Mutants of an antibody Fv against replication factor A protein 3

The starting design is an antibody Fv modelled against replication factor A protein 3 from Mycenaceae. Its VH domain sits across a target strand and a nearby loop, with VL alongside. All structures and binding outcomes here are computed, not measured. Numbering is sequential along each chain, and binder residues are marked VH or VL.

Target sequence: MSTSTESFSSQRVNSSLLPSYTGKAVRLTCRPLRTSAAGWTVQAPDGGEVTVTLLSDQLSSDSFYEVKGQVVNGTTVKALQVMKLEDTLDMALVNDTINMMHDPRFFNKIFVEE

Starting design: VH: EVQLQESGPSLVKPSQTLSLTCSVTGDEVTGETWSWIRKFPGNKLEYMGYIDFSGNIKYHPSLKSRISITRDTSKNQYYLQLNSVTTEDTATYYCASREGDVWGAGTTVTVSS VL: DIVLTQSPATLSVTPGDSVSLSCRASQSVNDRLHWYQQKSHESPRLLIKYASIRNSGIPSRFSGSGSGTDFTLSINSVETEDFGMYFCQQDFKGLSTFGGGTKLEIK

This is the structural model for those sequences.
């Protein structure tokens, strides 16, 4: 039994990376845009819109959040956890960091979660 | 398709309260952040304030003592009240989504004796 | 308040010309700078969001660049339908503010 090493060692993603993570857990930095009975629509660091389902929290338009969730498809994430972040966040910098972490020219792809 | 329509008086006397309604169709008023924006003569735009999907409100600091933004979920509308108007409040008033992708047609309000 | 200064105030061009409109912020707004077009008797239309991302349905002749305090809207090969007012908007912190606008008119 490997409970401590099997937990979510999830990667931070933007909306363009979601198709590559279908079925996997990810961390999505976002800003809430709108809500409905179907869930929340949020904005990812690259400006793309993502549907977050199973999120019952009441979010603020003035806040940023990190959603830890399972990717359903290229536009939809099922929330497992949400954490409120700082009210001021440089989403362009977050996006640049995400893209650098996924660029094989700059990072060793063998080094994952551990 | 989301549509916004402003309604209210076109003429208001100085010292009175300006009251405008934005009717929202194609979406729930509680599902988005909605704003009031006005355009003065001379093409100057001012963001007056908003009400978000959770009911949180933010106002322009210069208007804070006389502005009120509210909503009514049963009518699917949100509202602007601006107290103690002067001729400086003459403008075209728009309701819009905070993200700026949906705007009403605008309503021109003249403040004059 | 964050002040946005647009220049020039008026730009007279012939269809087919390429133009650049400037927006300068009094302090950094990171990439939280958006561009709108407003033609006579119409509501504003969102063109570019987050400095460089075209809004859905916006022609590729419109592009945005810049970050921090200096931003540019470029229109490659202006068409007759492009004449009108252009505004920048920041929403970095607090309540949003708009620039004073640039009028794009036919020469």
């Amino acid at each position: 039994m490997s409970t401590s090493t099997e937990s979510f060692s999830s990667q931070r993603v933007n909306s363009s990376l979601l198709p590559s993570y279908t079925g996997k857990a990810v961390r999505l930095t976002c800003r809430p845009l709108r809500t409905s009975a179907a869930g929340w629509t949020v904005q990812a660091p690259d400006g793309g819109e993502v549907t977050v389902t199973l999120l019952s929290d009441q979010l603020s338009s003035d806040s940023f959040y990190e959603v830890k969730g399972q990717v359903v498809n290229g536009t939809t994430v099922k929330a497992l956890q949400v954490m409120k972040l700082e009210d001021t966040l440089d989403m362009a910098l977050v996006n640049d960091t995400i893209n650098m972490m996924h660029d094989p020219r700059f990072f060793n792809k063998i080094f994952v979660e551990e | 398709e989301v549509q916004l329509q402003e309604s209210g008086p076109s003429l208001v006397k100085p010292s009175q309260t300006l009251s405008l309604t934005c009717s929202v169709t194609g979406d729930e008023v509680t599902g988005e952040t909605w704003s009031w924006i006005r355009k003065f003569p001379g093409n100057k735009l001012e963001y007056m304030g908003y009400i978000d999907f959770s009911g949180n409100i933010k106002y322009h600091p210069s208007l804070k003592s006389r502005i009120s933004i509210t909503r009514d979920t049963s009518k699917n509308q949100y509202y602007l009240q601006l107290n103690s108007v002067t001729t400086e409040d003459t403008a075209t008033y728009y309701c819009a989504s905070r993200e700026g992708d949906v705007w009403g047609a605008g309503t021109t309000v003249t403040v004059s004796s | 308040d964050i002040v946005l200064t647009q220049s020039p105030a008026t730009l007279s061009v012939t269809p087919g010309d390429s133009v650049s409109l400037s927006c300068r912020a009094s302090q950094s707004v990171n990439d939280r700078l958006h561009w709108y077009q407003q033609k006579s008797h119409e509501s504003p239309r969102l063109l570019i969001k987050y400095a460089s991302i075209r809004n859905s349905g916006i022609p590729s002749r419109f592009s945005g660049s810049g970050s921090g305090t200096d931003f540019t809207l470029s229109i490659n090969s202006v068409e007759t339908e492009d004449f009108g007012m252009y505004f920048c908007q920041q929403d970095f912190k607090g309540l949003s503010t708009f620039g004073g606008g640039t009028k794009l008119e036919i020469k």

In CDR-H2, VH Phe53 lies between target Pro32, Leu33 and Trp40 and the loop segment Leu59 to Ser61. VH Tyr50, Asp52, Ser54 and Arg98 hydrogen-bond or pair with that loop, as far along as Asp62. On the target strand, VH Gly31 bonds to the Thr35 backbone, while VH Glu32 and Glu99 form salt bridges with Arg34 and Arg31, respectively. VL Tyr50 bonds to target Arg31 and Gln43, VL Asn30 bonds to target Asp90, and VL Arg32 lies near the like charge of target Arg31. Each mutant is built on and compared with the running best, initially this design.

VH Phe53Asp + Arg98His is predicted to bind far worse. The mutant cannot be placed reliably on the target, so only the old contacts offer clues. Aspartate puts a charge where the ring met target Pro32, Leu33 and Trp40, and histidine, shorter and mostly neutral, is unlikely to keep the salt bridge to target Asp62. Either could be responsible.

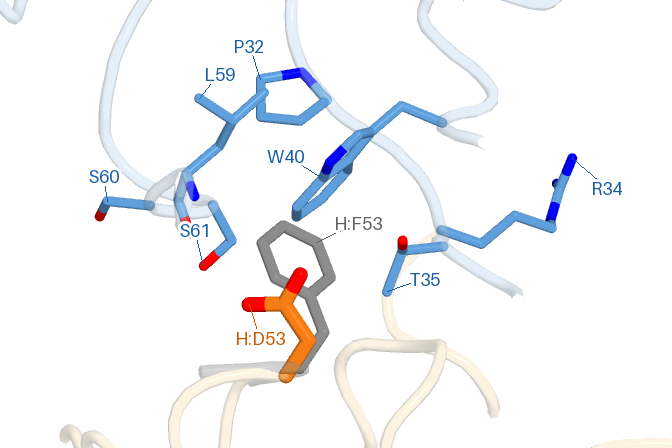
VH Phe53Asp laid onto the earlier pose near target Pro32, Trp40 and Ser61, with the old side chain gray, the new one orange and target residues blue. Throughout, dashed lines are the polar contacts of just the one model drawn; the text goes by what most predictions agree on, which may be fewer bonds.

VH Phe53Pro + Asn56Leu + Glu99Asn is predicted to impair binding severely, and its binding mode is uncertain. Besides removing the ring, it neutralizes VH Glu99, which paired with target Arg31 and rested against Leu33. VH Asn56 only grazed target Ser60. The lost charge pair may matter, but the effects cannot be separated.

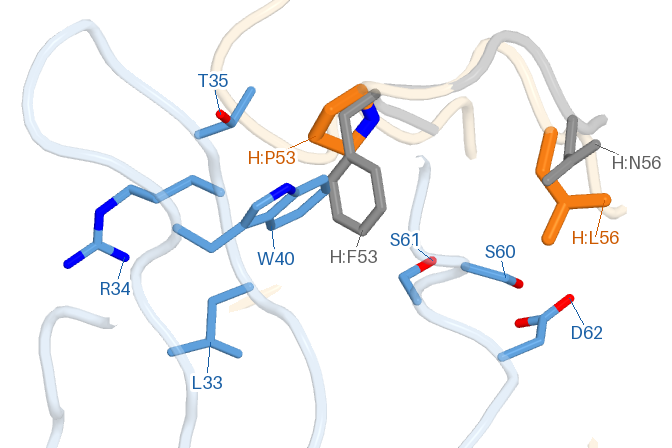
VH Phe53Pro + Asn56Leu near target Leu33, Trp40 and Ser60.

VH Gly31Ser + Tyr50Pro + VL Ile53Val is predicted to bind worse. VH Ser31 keeps the backbone bond to target Thr35, and VL position 53 has no persistent contact in either form. The proline gives up the tyrosine's hydrogen bond to target Asp62, while VH Arg98 loses a bond to target Ser61 and VH Ser54 its packing against Gln58. A looser hold on this loop is the likely cost.

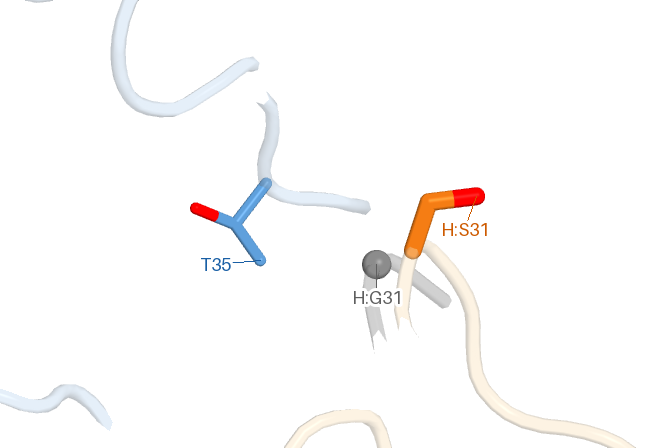
VH Gly31Ser beside target Thr35.

For VH Gly31Ala + Asp52Thr + Asp101Pro, the predicted effect is strongly negative, and no dependable pose emerges. VH Asp52 bonded to both the backbone and side chain of target Ser61, which threonine may be unable to match. Alanine adds a methyl group near target Thr35. VH Asp101 made no lasting contact, though proline could distort CDR-H3.

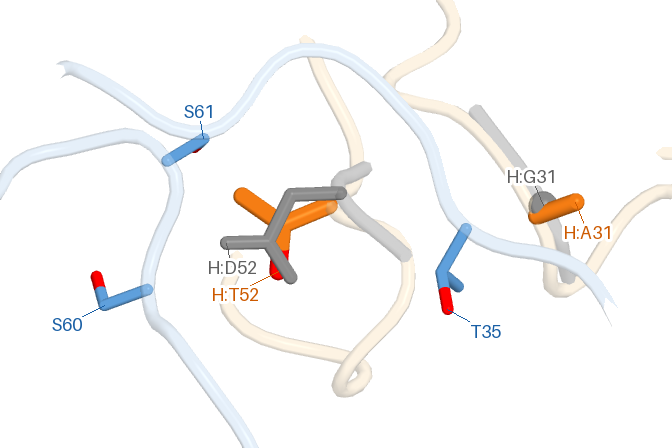
VH Asp52Thr + Gly31Ala laid onto the earlier pose near target Thr35, Ser60 and Ser61.

VH Phe53Tyr + Asn56Asp + Arg98Trp is predicted to destabilize the complex greatly, leaving the placement unresolved. Tyrosine keeps the ring but adds a hydroxyl near target Trp40. Tryptophan cannot replace the salt bridge to target Asp62, and the new aspartate brings negative charge toward the same loop, so the tyrosine cannot be judged alone.

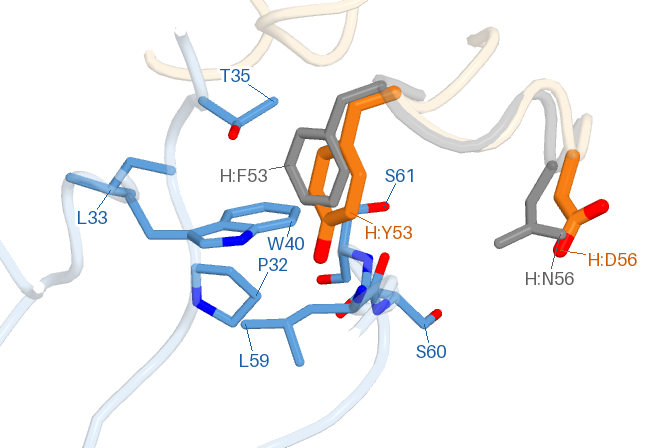
VH Phe53Tyr + Asn56Asp laid onto the earlier pose near target Leu33, Trp40 and Ser60.

VH Thr30Ser + Ser54Pro + Arg98Asp is predicted to be very harmful. The model finds no convincing arrangement. VH Thr30 had only brushed target Thr35, but proline removes the hydrogen-bond donors at VH position 54, which bonded to the target Leu59 backbone. The charge reversal probably also turns attraction to target Asp62 into repulsion.

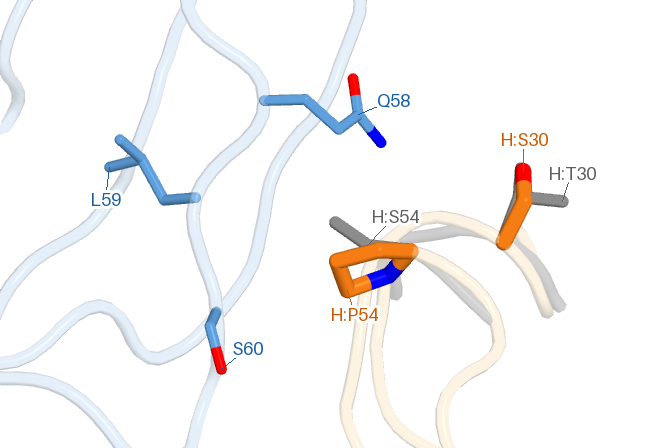
VH Ser54Pro + Thr30Ser laid onto the earlier pose near target Gln58, Leu59 and Ser60.

VH Gly31Ser + VL Asn30Leu + Leu95Gln is predicted to improve binding and becomes the running best. VH Ser31 keeps the backbone pairing with target Thr35 and adds a side-chain bond to that backbone. VL Leu30 still lies against target Asp90 without asparagine's hydrogen bond, suggesting that the bond is dispensable. VL position 95 stays clear of the target. The serine also appeared in a worse mutant, so it is no guarantee of a gain.

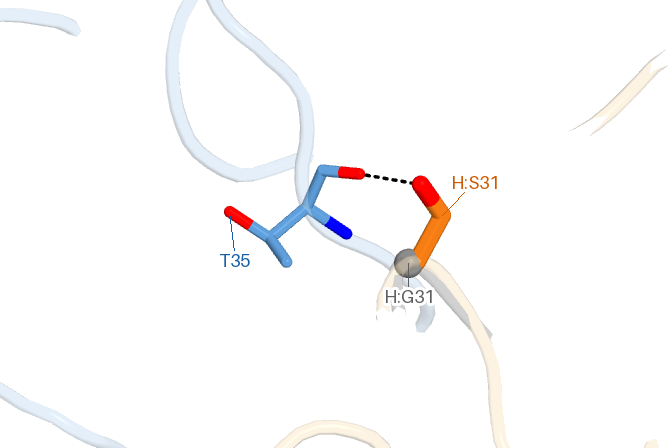
VH Gly31Ser next to target Thr35.

VH Ser31Lys + Asp52Asn + Ser54Thr is predicted to bind much worse, with no trustworthy pose. Lysine is probably too long to copy serine's bond to target Thr35. Asparagine alters the hydrogen-bonding pattern offered to target Ser61, and threonine adds a branch near target Leu59. Modest changes at neighboring polar contacts may add up.

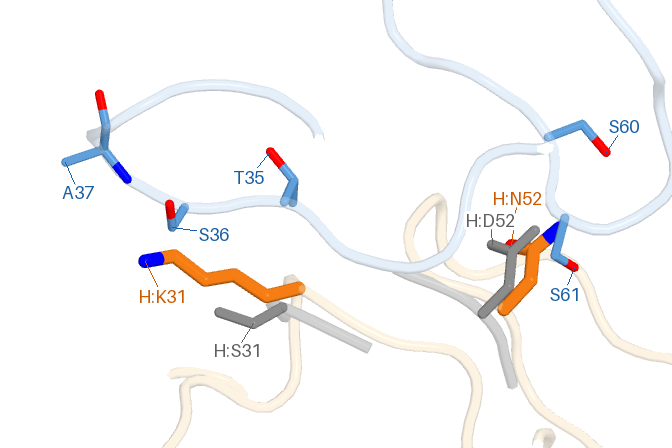
VH Asp52Asn + Ser31Lys laid onto the earlier pose near target Thr35, Ser60 and Ser61.

The predicted effect of VH Tyr50His + Phe53Ala + VL Tyr50Phe is negative. Histidine preserves the bond to target Asp62, but alanine reaches only target Trp40. VL Phe50 stays against target Gln43 yet, lacking a hydroxyl, no longer bonds to it or to Arg31. VH Thr33 gains a bond to target Ser61, whereas VH Asp52 loses one and approaches the like charge of Asp62. The damage appears spread across both domains.

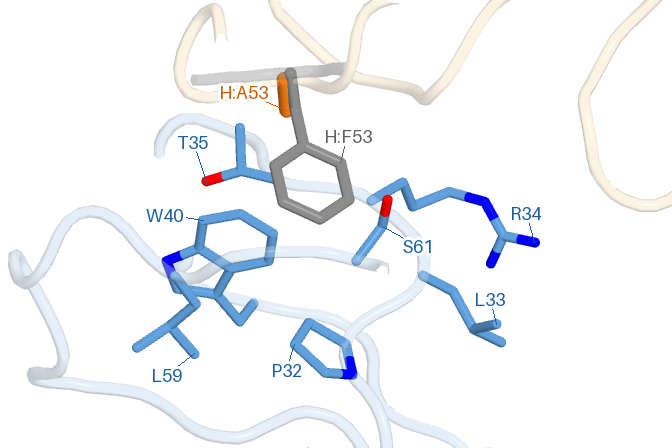
VH Phe53Ala near target Pro32, Leu33 and Trp40.

VH Phe53Pro + VL Leu30Phe + Phe92Val is predicted to be harmless but no better, and is not carried forward. Proline retains only the contact with target Trp40. VL Phe30 spans target Thr88 and Asp90 as the smaller VL Val92 draws back from Thr88. VH Lys58 gains a salt bridge to target Asp62 and VH Thr30 a bond to Thr35, although VH Ser31 loses its extra bond. These gains may offset the losses, and the ring at VH position 53 is evidently not indispensable.

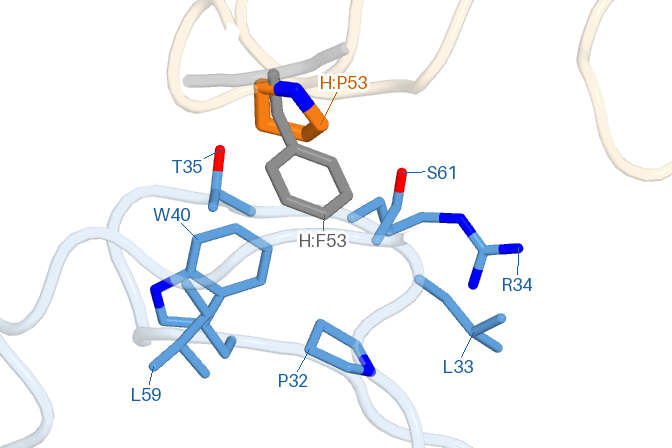
VH Phe53Pro near target Pro32, Leu33 and Trp40.

VH Tyr50His + Phe53Leu + VL Leu30Phe is predicted to impair binding sharply. Leucine meets target Arg34, Thr35 and Trp40 instead of the loop, while VL Phe30 covers target Leu89 and Asp90. Histidine again bonds to target Asp62, but VH Asp52 loses its bonds to Ser61 and nears Asp62. New bonds from VH Thr33 and Ser54 apparently do not compensate. Both histidine mutants disturb VH Asp52, though both also change VH Phe53.

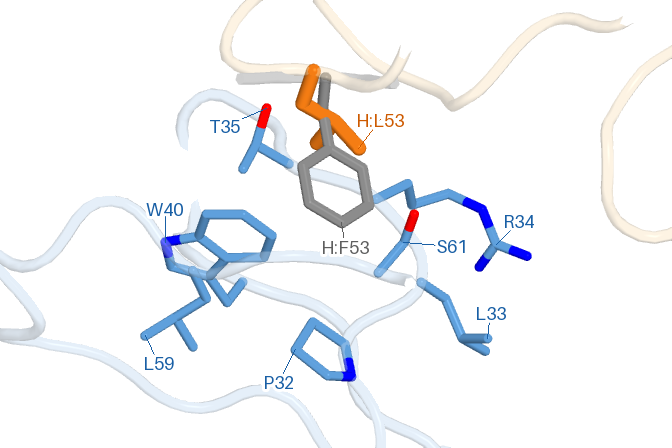
VH Phe53Leu near target Arg34, Thr35 and Trp40.

VL Arg32Glu + Ala51Thr is predicted to stabilize the complex and becomes the running best. Glutamate replaces the like-charge encounter with target Arg31 by a salt bridge. This is the probable source of the gain, since VL position 51 makes no steady contact before or after. Other charges rearrange: VH Lys58 pairs with target Asp62, and VH Glu99 takes over target Arg34 from VH Glu32 while nearing target Glu49.

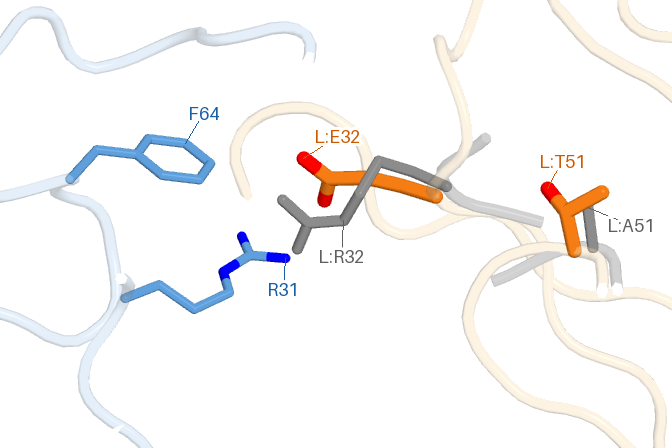
VL Arg32Glu + Ala51Thr with target Arg31 and Phe64.

VH Thr33Ser + Ser54Asn + VL Asp91Thr is predicted to be helpful and is carried forward as the running best. Asparagine repeats serine's contacts with target Gln58 and the Leu59 backbone. VH position 33 remains marginal to target Ser61, and VL position 91 stays off the target, so the direct contacts do not explain the gain. Elsewhere, VH Glu32 and Glu99 regain their salt bridges to target Arg34 and Arg31, and VL Leu30 reaches target Leu89. The VH Lys58 salt bridge and the extra VH Ser31 bond disappear.

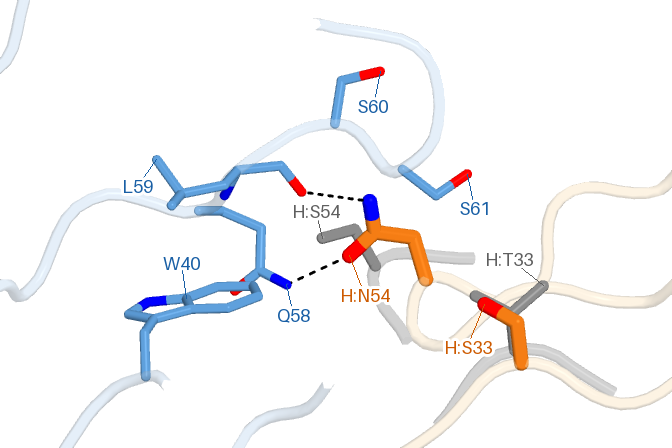
VH Ser54Asn + Thr33Ser near target Gln58, Leu59 and Ser61.

VH Phe53Asn + VL Lys49Thr is predicted to bind far worse, and its position on the target is undetermined. The framework residue VL Lys49 only skimmed target Gln43 and Gly47. The likelier cause is a polar amide facing target Pro32, Leu33 and Trp40, a largely nonpolar surface.

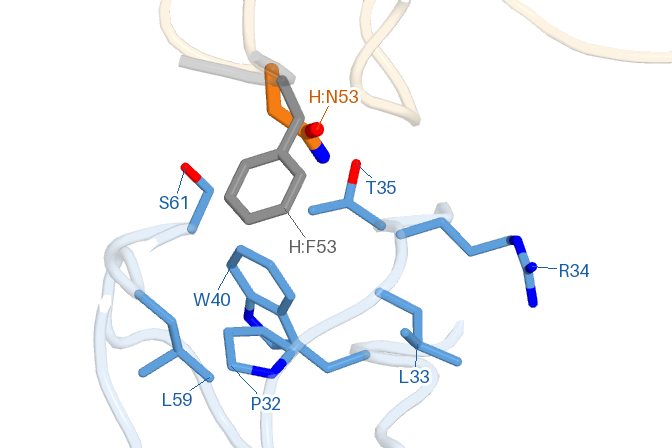
VH Phe53Asn laid onto the earlier pose near target Pro32, Leu33 and Trp40.

For VH Ser31Tyr + Asn54Trp, the predicted effect is strongly negative, without a credible pose. Both positions held small polar residues bonded to target backbone, at Thr35 and Leu59, respectively. Large rings may crowd these close approaches.

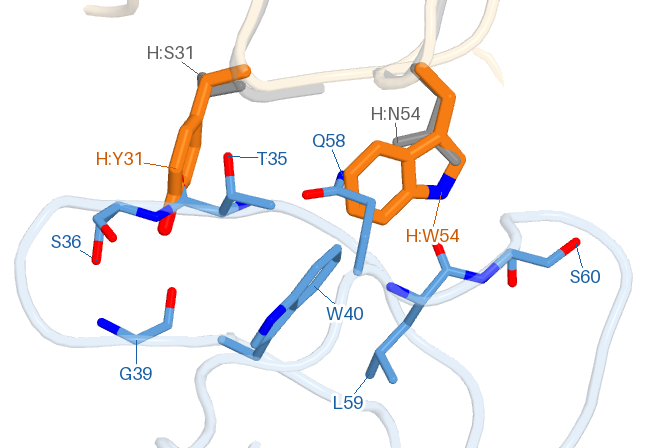
VH Asn54Trp + Ser31Tyr laid onto the earlier pose near target Thr35, Gln58 and Leu59.

VL Leu30Arg + Lys49Leu + Tyr50Phe is predicted to destabilize the complex severely, and the Fv adopts a different pose. VL Arg30 has no stable partner where leucine met target Leu89 and Asp90, and VL Leu49 just reaches target Ala25. VL Phe50 leaves target Arg31 and Gln43 for Gln70, Lys78 and Leu80. Losing the hydroxyl bond to Arg31 may contribute, but the earlier mutant with this phenylalanine stayed at the original site.

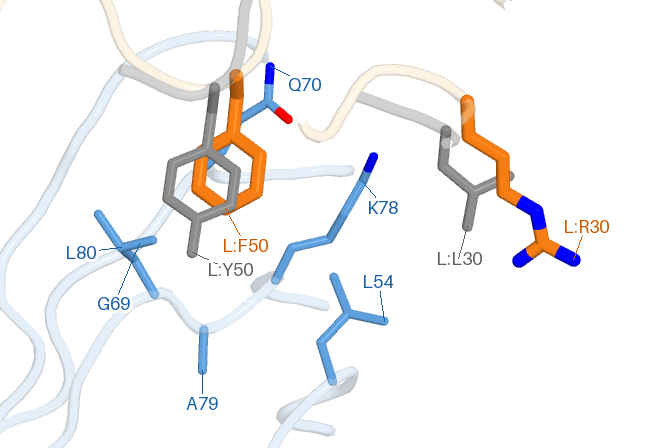
VL Tyr50Phe + Leu30Arg near target Gln70, Lys78 and Leu80, with the old binder laid onto the new pose.

The best design overall carries VH Gly31Ser + Thr33Ser + Ser54Asn and VL Asn30Leu + Arg32Glu + Ala51Thr + Asp91Thr + Leu95Gln. It is predicted to bind far better than the start, with a confidently modelled interface.

Final design: VH: EVQLQESGPSLVKPSQTLSLTCSVTGDEVTSESWSWIRKFPGNKLEYMGYIDFNGNIKYHPSLKSRISITRDTSKNQYYLQLNSVTTEDTATYYCASREGDVWGAGTTVTVSS VL: DIVLTQSPATLSVTPGDSVSLSCRASQSVLDELHWYQQKSHESPRLLIKYTSIRNSGIPSRFSGSGSGTDFTLSINSVETEDFGMYFCQQTFKGQSTFGGGTKLEIK

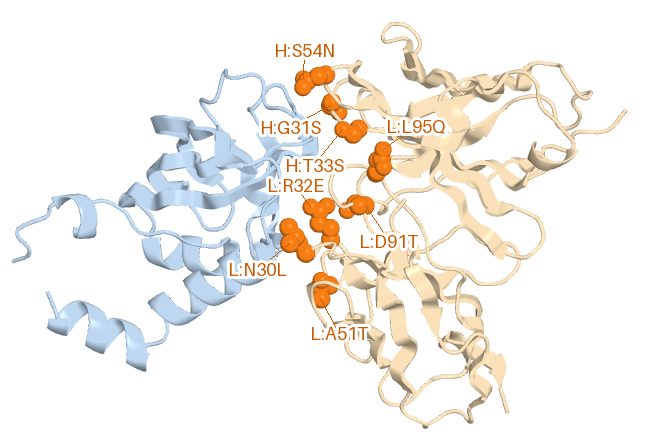
The final complex, with the target pale blue, the binder pale orange and side chains that differ from the start as orange spheres.

The predictions favor a nonpolar residue at VH position 53 against target Trp40. Phenylalanine gives the broadest contact, although proline is tolerated in one combination. The target loop from Gln58 to Asp62 is best served by VH Tyr50, Asp52 and Arg98, with serine or asparagine at VH position 54. The target strand favors a small residue at VH position 31 for backbone pairing with Thr35, acidic VH Glu32 and Glu99 for Arg34 and Arg31, and the VL Tyr50 hydroxyl for Arg31. Glutamate is preferred to arginine at VL position 32, perhaps mainly to remove repulsion, since its salt bridge is not evident in the final model. VL Leu30, Phe92 and Lys93 cover target Thr88 to Asp90, and VL Asp31 bonds to the target Ala92 backbone despite lying near Asp90.

The predictions disfavor polar residues at VH position 53, bulky ones at VH positions 31 and 54, replacement of VH Tyr50, Asp52 or Arg98, and loss of the VL Tyr50 hydroxyl. Because every mutant combines several mutations, these preferences remain inferences.